# A minibinder on the helices of a TetR-type protein

The starting design is a helical minibinder of 78 residues, and modelling finds no reliable way to seat it on its target, an HTH tetR-type domain-containing protein.

Target sequence: MSSPRKRRHPEETKALILDAAEELLIAAGPRAIEVRAVADRVGITDAGVNHHFGSREGLLDALLRHSSDRVRAAVEDATQDWLRAGAQIPQLVDRIAAVYAAGYGELAMALHGAGWRDHSGGILEPVVDALHAARRKAGGRRPAREDTRLAVAALHQALATEPVYGADFRRTAGIKEPDASHRRQLRWWTQTLSTVLDLEPPATGA

Starting design: MASSLELYYRLLFRAPRLIHRREAAGEGGGPMEEEVRYLVRELAEKVSSSPDYPEYLRILETPEMRRGLEREVRRNSR

A model of the two together, with the target as the first chain:
Amino acid sequence: MSSPRKRRHPEETKALILDAAEELLIAAGPRAIEVRAVADRVGITDAGVNHHFGSREGLLDALLRHSSDRVRAAVEDATQDWLRAGAQIPQLVDRIAAVYAAGYGELAMALHGAGWRDHSGGILEPVVDALHAARRKAGGRRPAREDTRLAVAALHQALATEPVYGADFRRTAGIKEPDASHRRQLRWWTQTLSTVLDLEPPATGA
Amino acid sequence: MASSLELYYRLLFRAPRLIHRREAAGEGGGPMEEEVRYLVRELAEKVSSSPDYPEYLRILETPEMRRGLEREVRRNSR
């Protein structure tokens, strides 16, 4: 726990405050983001928090921007690695699933519950571009770009919510093994996306 | 079981918080250091013979975490 004191580097104090607020957002939702609650977690005064963010509203605005940037950066990192690795569907599913399984899924759901909506544009447009280009190259017919967009959107929704909701939704369909069903669901997505987009999955290596 | 990819993103998700807390508190201890050490050990186990090891080494932001990963990878090698 940090000492309750004024720091010489305001950016370090802002970072501590935002880290504490993010933890509270995930644990207890946006209504729990109160100046006092965040100040207590950091070990500083309410006045210290308000010095940096002005008000509860200012703190919440800064938190949502900070945390959404973190989710976006992780997804963008995974997408760029995927492009460099050859843009194969199994790697897309595995990489995006890994991001959201690591904690970003809970954060993304908490941000959505707090009212954050991504207005910055299509974070997965590079995925759409790469998959659609592959469809054009593979097929003799002219594929509809909107089908590529819908497939990517559906996959993203499934992977982003998987850590929070996936096992429960599978249970309502009669699937009761949480760990094994998660891996089967990812394989199913790999297979389904390949089929819907008319792309051959790569040969199994093992 | 967590892949090296998932462990990498766990470090990205957790490392800024852990770094900020260590800097603010000075000499840290307790559960936070144990969590970082655990994640670094798990990652080292997965990546010690992987071609991705140099990249994981470059992205760790603190010298302590980088030295920790190097130490654990060497331990896993011999």

Every structure and binding outcome here comes from prediction, not measurement. Each trial mutates the parent, meaning the best design so far. Residues belong to the binder unless identified as the target's.

## Helix 1 and a loop away from the interface

Trial 1 changes leucine 5 to serine, phenylalanine 13 to glutamine and alanine 25 to glutamate, all in helix 1. Predicted affinity shows a large improvement over the starting design.

The binder now takes a definite position. Gln13 lies against target Ala102 and Tyr104 and makes a backbone hydrogen bond with target Arg70, while Ser5 and Glu25 have no consistent partners. All three mutations make the helix more polar, but their separate contributions cannot be read from this trial. The variant becomes the parent.

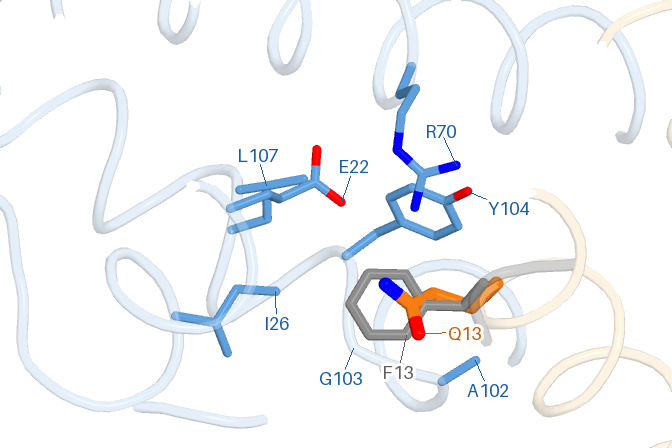
Phenylalanine 13 to glutamine, with the old side chain in gray, the new one in orange and target residues, including Arg70, Ala102 and Tyr104, in blue. The close-ups each come from a single predicted structure, whose polar contacts are dashed; the discussion ignores those that don't recur across predictions.

Trial 2 changes serine 48 to arginine, in a loop. According to the structural model, this mutation increases binding to the target.

Neither side chain keeps in contact with the target, and the differences show up elsewhere. Ser5 gains a hydrogen bond to target Asp94, Glu6 meets target Ala101, and Tyr9 meets target Ala78. Meanwhile Gln13 leaves target Ala102, and Glu64 leaves target Asp81. The effect is presumably indirect, perhaps a small shift in how the binder sits. Arg48 is carried forward.

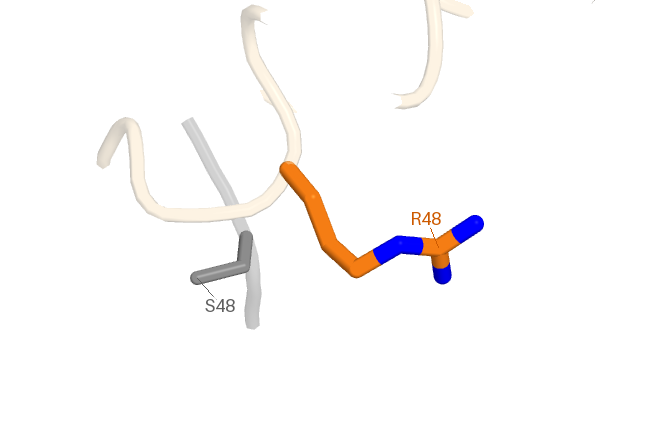
Serine 48 to arginine, with no target residue near enough to be drawn.

Trial 3 returns serine 5 to leucine. The modelled grip of this variant on the target loosens sharply.

Leucine has no hydroxyl to offer target Asp94, and the binder can no longer be placed reliably. A small polar residue seems to suit this spot beside a carboxylate much better than a larger hydrophobic one. This suggests that Ser5 also contributes in trial 1, although the hydrogen bond is not established there and may be only part of the explanation. The parent keeps Ser5.

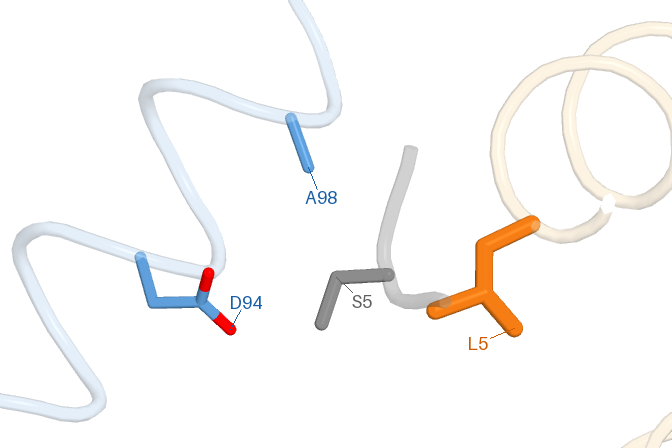
Serine 5 to leucine, overlaid on the parent's pose beside target Asp94 and Ala98.

## Along helix 1 and across to helix 4

Trial 4 returns glutamine 13 to phenylalanine and changes glutamate 23 to leucine. The predicted interaction between the target and this variant benefits.

Where the parent's Gln13 rests only on target Tyr104, Phe13 lies against target Arg70, Gly103 and Tyr104 and makes a backbone hydrogen bond with that arginine. Farther along, Glu23 sits near the like charge of target Glu12, whereas Leu23 contacts the same residue without repulsion. Broader packing and relief of the charge conflict are both plausible causes, and the trial does not separate them. Both mutations enter the parent.

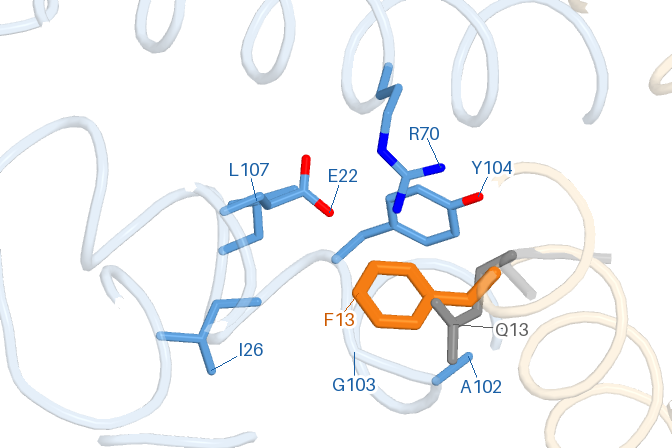
Glutamine 13 to phenylalanine, among target residues including Arg70, Gly103 and Tyr104.

Trial 5 changes glutamate 6 to glutamine, leucine 12 to isoleucine and alanine 24 to valine. In the model, the combination appears to impair binding.

Gln6 keeps the contact with target Ala101, hydrogen-bonds to its backbone and also reaches target Ala98. Ile12, like leucine, only grazes target Tyr104. Val24 touches target Glu12 as well as target Leu16. Elsewhere, Phe13 picks up target Ile26 and His20 picks up target Leu16. These added contacts do not explain the decline, a reminder that touching more of the target need not mean fitting it better. The parent stands.

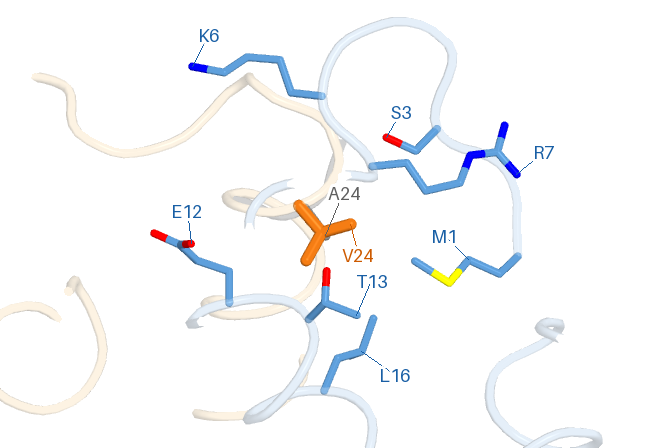
Alanine 24 to valine, near target residues including Glu12, Thr13 and Leu16.

Trial 6 changes methionine 1 to glutamate, leucine 23 to glutamate and glutamate 25 to alanine. This variant is expected to bind far less strongly.

It has no dependable placement, so only the old contacts can be read. Met1 brushes target Arg183, Glu25 brushes target Arg5, and Leu23 rests on target Glu12. Putting a negative charge back beside that glutamate is a reasonable suspect. However, earlier parents hold a pose with Glu23, so the other mutations probably have a part in the loss. None is kept.

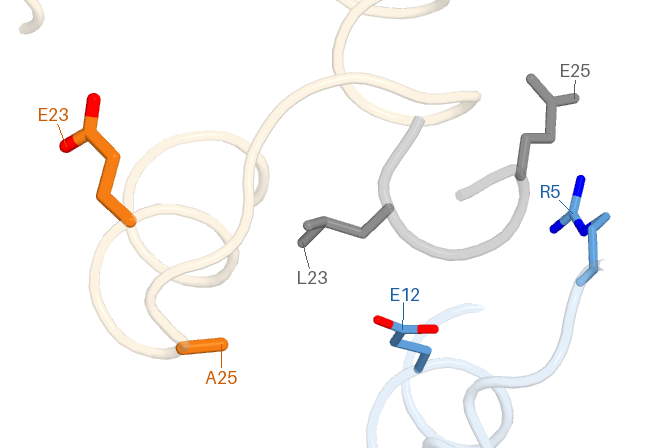
Leucine 23 to glutamate and glutamate 25 to alanine, overlaid on the parent's pose near target Arg5 and Glu12.

Trial 7 changes tyrosine 9 to lysine, phenylalanine 13 to leucine and, in helix 4, arginine 75 to glutamine. Computed affinity shows a steep decline from the parent.

Again the binder finds no settled position. In the parent, Tyr9 covers a nonpolar patch formed by target Ala78, Ala98 and Val99, which a charged lysine would probably suit poorly. Leu13 lacks the flat ring that lies against target Gly103 and Tyr104. Arg75 contacts target Ala73 and forms a salt bridge with target Asp77, a pairing that neutral glutamine cannot reproduce. Any of these losses could matter, and the parent retains all three residues.

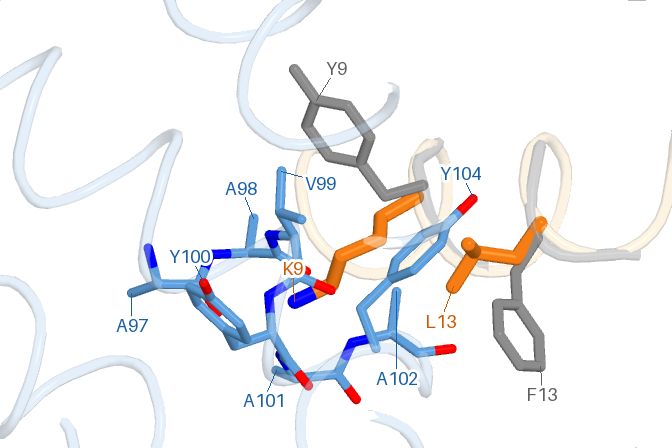
Phenylalanine 13 to leucine and tyrosine 9 to lysine, overlaid on the parent's pose near target Ala98, Val99 and Tyr104.

## The acidic patches and their neighbours

Trial 8 changes proline 16 to glutamate and arginine 21 to methionine, both in helix 1. The structural model indicates that the pair decreases binding.

Pro16 only skims target Asp19 and Arg70. Glu16 forms a salt bridge with that arginine and a hydrogen bond with target His66, but also brings its charge close to the aspartate. Position 21 stays in marginal contact with target Leu16, while Arg17 loses its packing against target Glu23. The repulsion and lost packing may outweigh the new bonds, even though replacing a proline often helps a helix. The parent is unchanged.

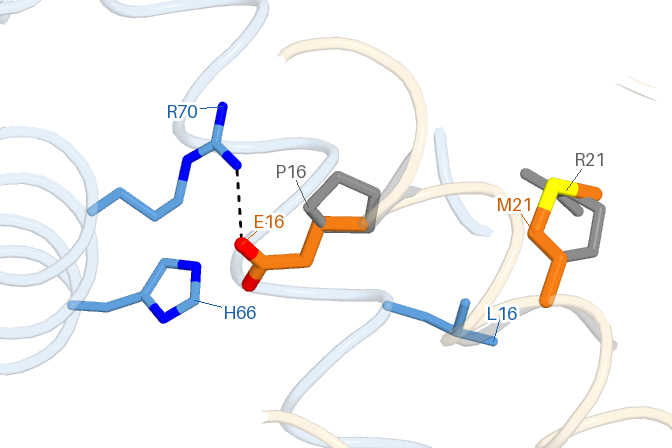
Proline 16 to glutamate and arginine 21 to methionine, with target Leu16, His66 and Arg70.

Trial 9 changes serine 5 to arginine, arginine 10 to leucine and arginine 71 to alanine. The variant's predicted grip on the target loosens greatly.

Arg5 replaces serine's hydrogen bond to target Asp94 with a salt bridge and reaches target Ala98, but it also presses against the positive target Arg95. Leu10 preserves the contact with target Ala102. Glu6 gains that same alanine, while Tyr9 loses target Ala78. On helix 4, Arg71 pairs with both target Asp77 and Asp81, and Ala71 holds nothing steadily. Losing these salt bridges is a likely cost, possibly compounded by crowding at position 5. The variant is dropped.

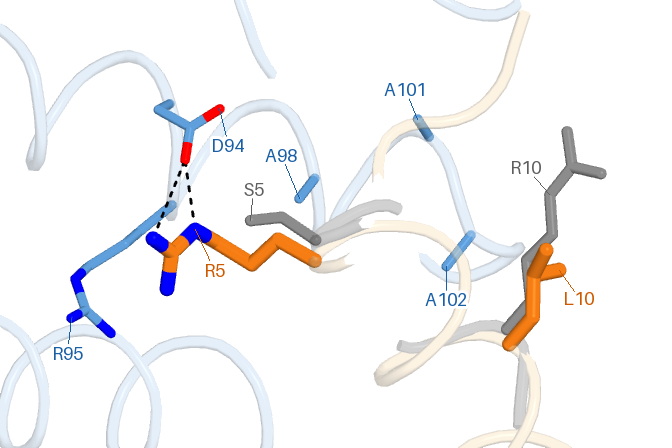
Serine 5 to arginine and arginine 10 to leucine, facing target Asp94, Arg95, Ala98, Ala101 and Ala102.

Trial 10 changes arginine 17 to leucine and arginine 21 to phenylalanine. The modelled interaction with the target suffers heavily.

Arg17 extends from helix 1 across target Asp19 to form a salt bridge with target Glu23, whereas Leu17 scarcely reaches the surface. Phe21 sits more firmly on target Leu16 than Arg21 does, but His20 loses its packing and hydrogen bond with target Asp19, and Leu23 leaves target Glu12. An extra hydrophobic contact seems a poor exchange for polar partners along this acidic stretch. Both arginines stay.

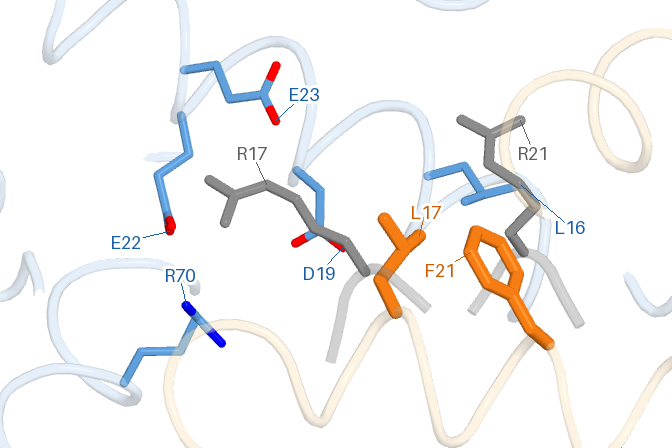
Arginine 17 to leucine and arginine 21 to phenylalanine, opposite target residues including Leu16, Asp19 and Glu23.

## The aromatic site and the helix ends

Trial 11 changes phenylalanine 13 to tyrosine, leucine 23 to valine and arginine 78 to lysine. By prediction, this variant probably binds about as strongly as the parent.

Tyr13 stays against target Gly103 and Tyr104, though it gives up the contacts with target Arg70. Val23 still meets target Glu12. At the chain's end, Lys78 grazes target Glu11, where Arg78 has no lasting partner. Each mutation preserves the general character of its side chain, which may be why the set is tolerated. The parent is retained.

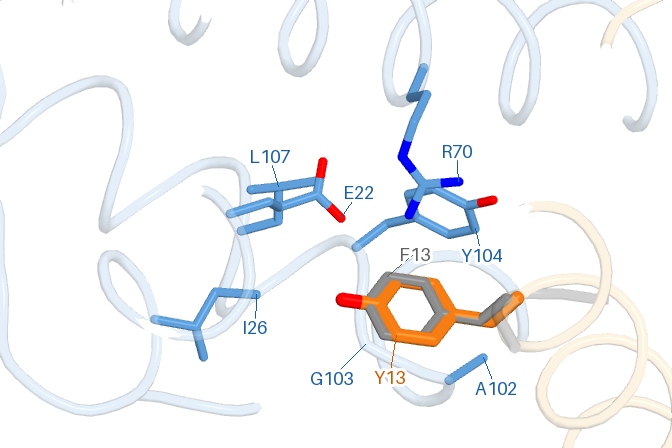
Phenylalanine 13 to tyrosine, with target residues including Arg70, Gly103 and Tyr104.

Trial 12 changes glutamate 6 to histidine, alanine 24 to leucine and arginine 71 to lysine. Together they appear to impair predicted binding severely.

His6 keeps the contact with target Ala101, but neighbouring Ser5 loses its hydrogen bond to target Asp94. Leu24 meets target His9 and Glu12 instead of target Leu16, perhaps because it is too large for alanine's place. Lys71 makes neither of arginine's salt bridges and remains near the like charge of target Arg84. Positive charge alone may be insufficient there, since arginine's broad guanidinium group spans two carboxylates more readily. The three effects cannot be separated, and none of the mutations is kept.

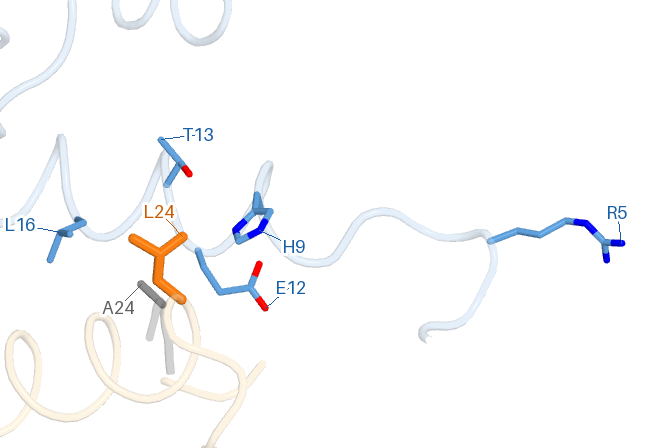
Alanine 24 to leucine, near target residues including His9, Glu12 and Leu16.

## Around target Asp19 and Leu16

Trial 13 changes arginine 17 to leucine, histidine 20 to arginine and arginine 71 to glutamine. Predicted affinity falls far below that of the parent.

Leu17 touches target Asp19 but forfeits the salt bridge to target Glu23. Arg20 forms a salt bridge with target Asp19 while approaching the positive target Arg70. Gln71 offers a hydrogen bond to target Asp77 in place of arginine's charge pairs, and Leu23 slips off target Glu12. The new salt bridge apparently cannot make up for what is lost. The parent remains.

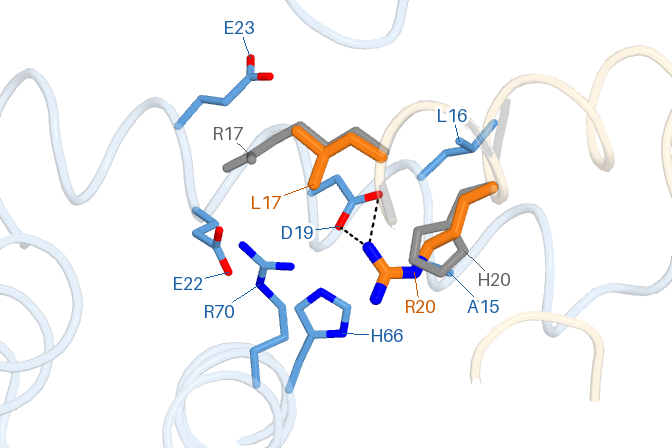
Histidine 20 to arginine and arginine 17 to leucine, with target residues including Asp19, Glu23 and Arg70.

Trial 14 changes histidine 20 to arginine alone. According to the model, this decreases binding to the target.

Both side chains lie against target Ala15 and Asp19, and arginine turns the hydrogen bond with the aspartate into a salt bridge. It also puts positive charge near target Arg70, which loses its backbone hydrogen bond with Phe13. The shorter, mostly neutral histidine probably engages the acid without disturbing the nearby base. The decline is milder than in trial 13, suggesting an additional cost there from Leu17, Gln71 or both. His20 stays.

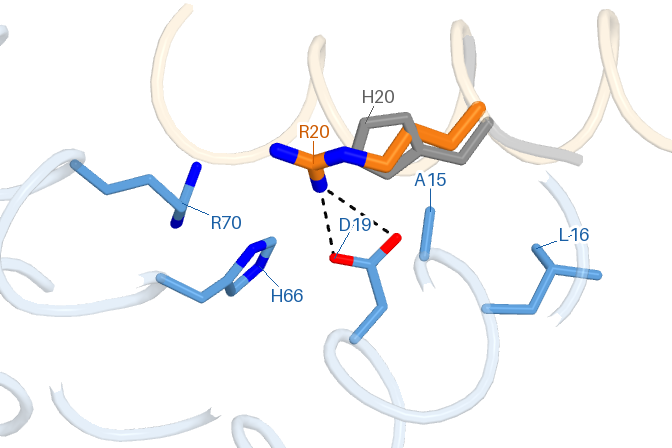
Histidine 20 to arginine, among target Ala15, Leu16, Asp19, His66 and Arg70.

Trial 15 changes glycine 26 to tyrosine, in the loop after helix 1. The computed grip on the target neither tightens nor loosens appreciably.

Gly26 just brushes target Arg5, and Tyr26 finds no stable contact, although Ala24 gains one with target Glu12. The position seems peripheral enough to accept a large ring without profiting from it. The mutation is not carried forward.

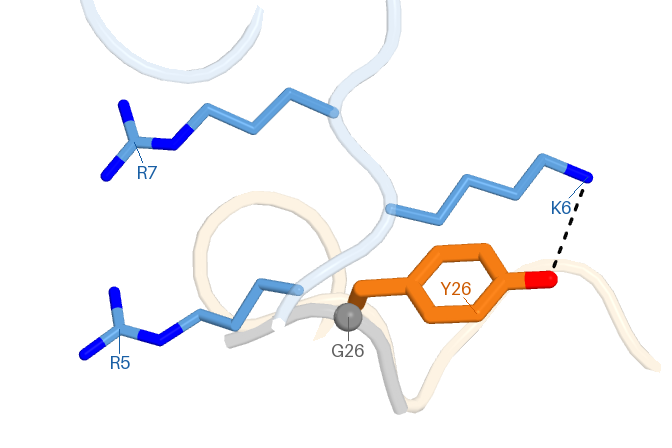
Glycine 26 to tyrosine, near target Arg5, Lys6 and Arg7.

Trial 16 changes arginine 10 to glutamate, proline 16 to valine and alanine 24 to aspartate. The variant is predicted to bind much less strongly.

No trustworthy pose emerges. In the parent, Arg10 rests on target Ala102, Pro16 is at the edge of contact, and Ala24 sits on target Leu16. Asp24 would put a carboxylate against that hydrophobic residue and near target Glu12, a plausible mismatch. The charge reversal at position 10 and the branched side chain at 16 may also contribute. The parent is kept.

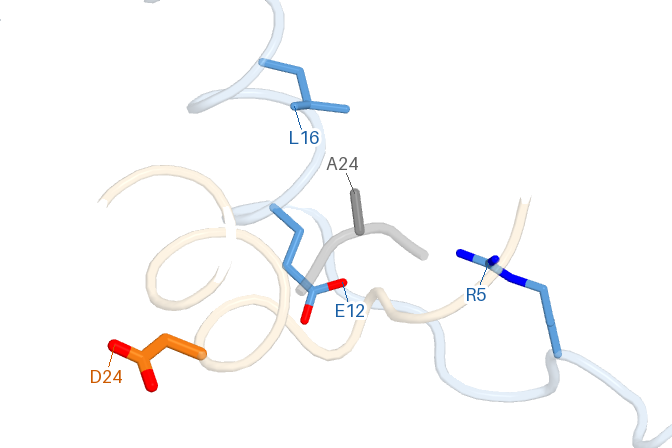
Alanine 24 to aspartate, overlaid on the parent's pose beside target Arg5, Glu12 and Leu16.

## The whole interface

The best design overall is the one from trial 4: MASSSELYYRLLFRAPRLIHRRLAEGEGGGPMEEEVRYLVRELAEKVRSSPDYPEYLRILETPEMRRGLEREVRRNSR

It differs from the start by leucine 5 to serine, glutamate 23 to leucine, alanine 25 to glutamate and serine 48 to arginine. Its modelled interface is well defined, and its predicted binding is far better than that of the starting design.

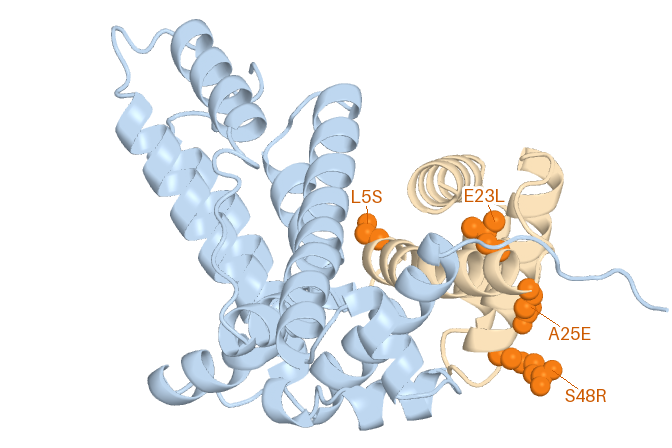
The whole final complex, with the target in pale blue, the binder in pale orange and side chains that differ from the start as orange spheres.

The predictions favor a first helix whose chemistry follows the surface beneath it. A small polar Ser5 meets target Asp94. Aromatic rings come next, with Tyr9 over target Ala78, Ala98 and Val99, and phenylalanine or perhaps tyrosine at 13 against target Gly103 and Tyr104. Arg17 and His20 engage target Glu23 and Asp19, and a nonpolar residue at 23 and a small Ala24 meet target Glu12 and Leu16. Helix 4 adds Arg71 and Arg75 at the acidic patch of target Asp77 and Asp81, while Arg48 seems to help indirectly.

Single mutations support the choices at 5, 20 and 48, and the other preferences are inferred from combinations. The predictions argue against leucine at 5 and arginine at 20 and, less certainly, against acids at 16, 23 or 24, extra bulk at 24, and removal of the aromatic rings or salt-bridging arginines. Because acids and bases lie close together on this target, they favor checking a new charge against all its neighbours before counting on a salt bridge.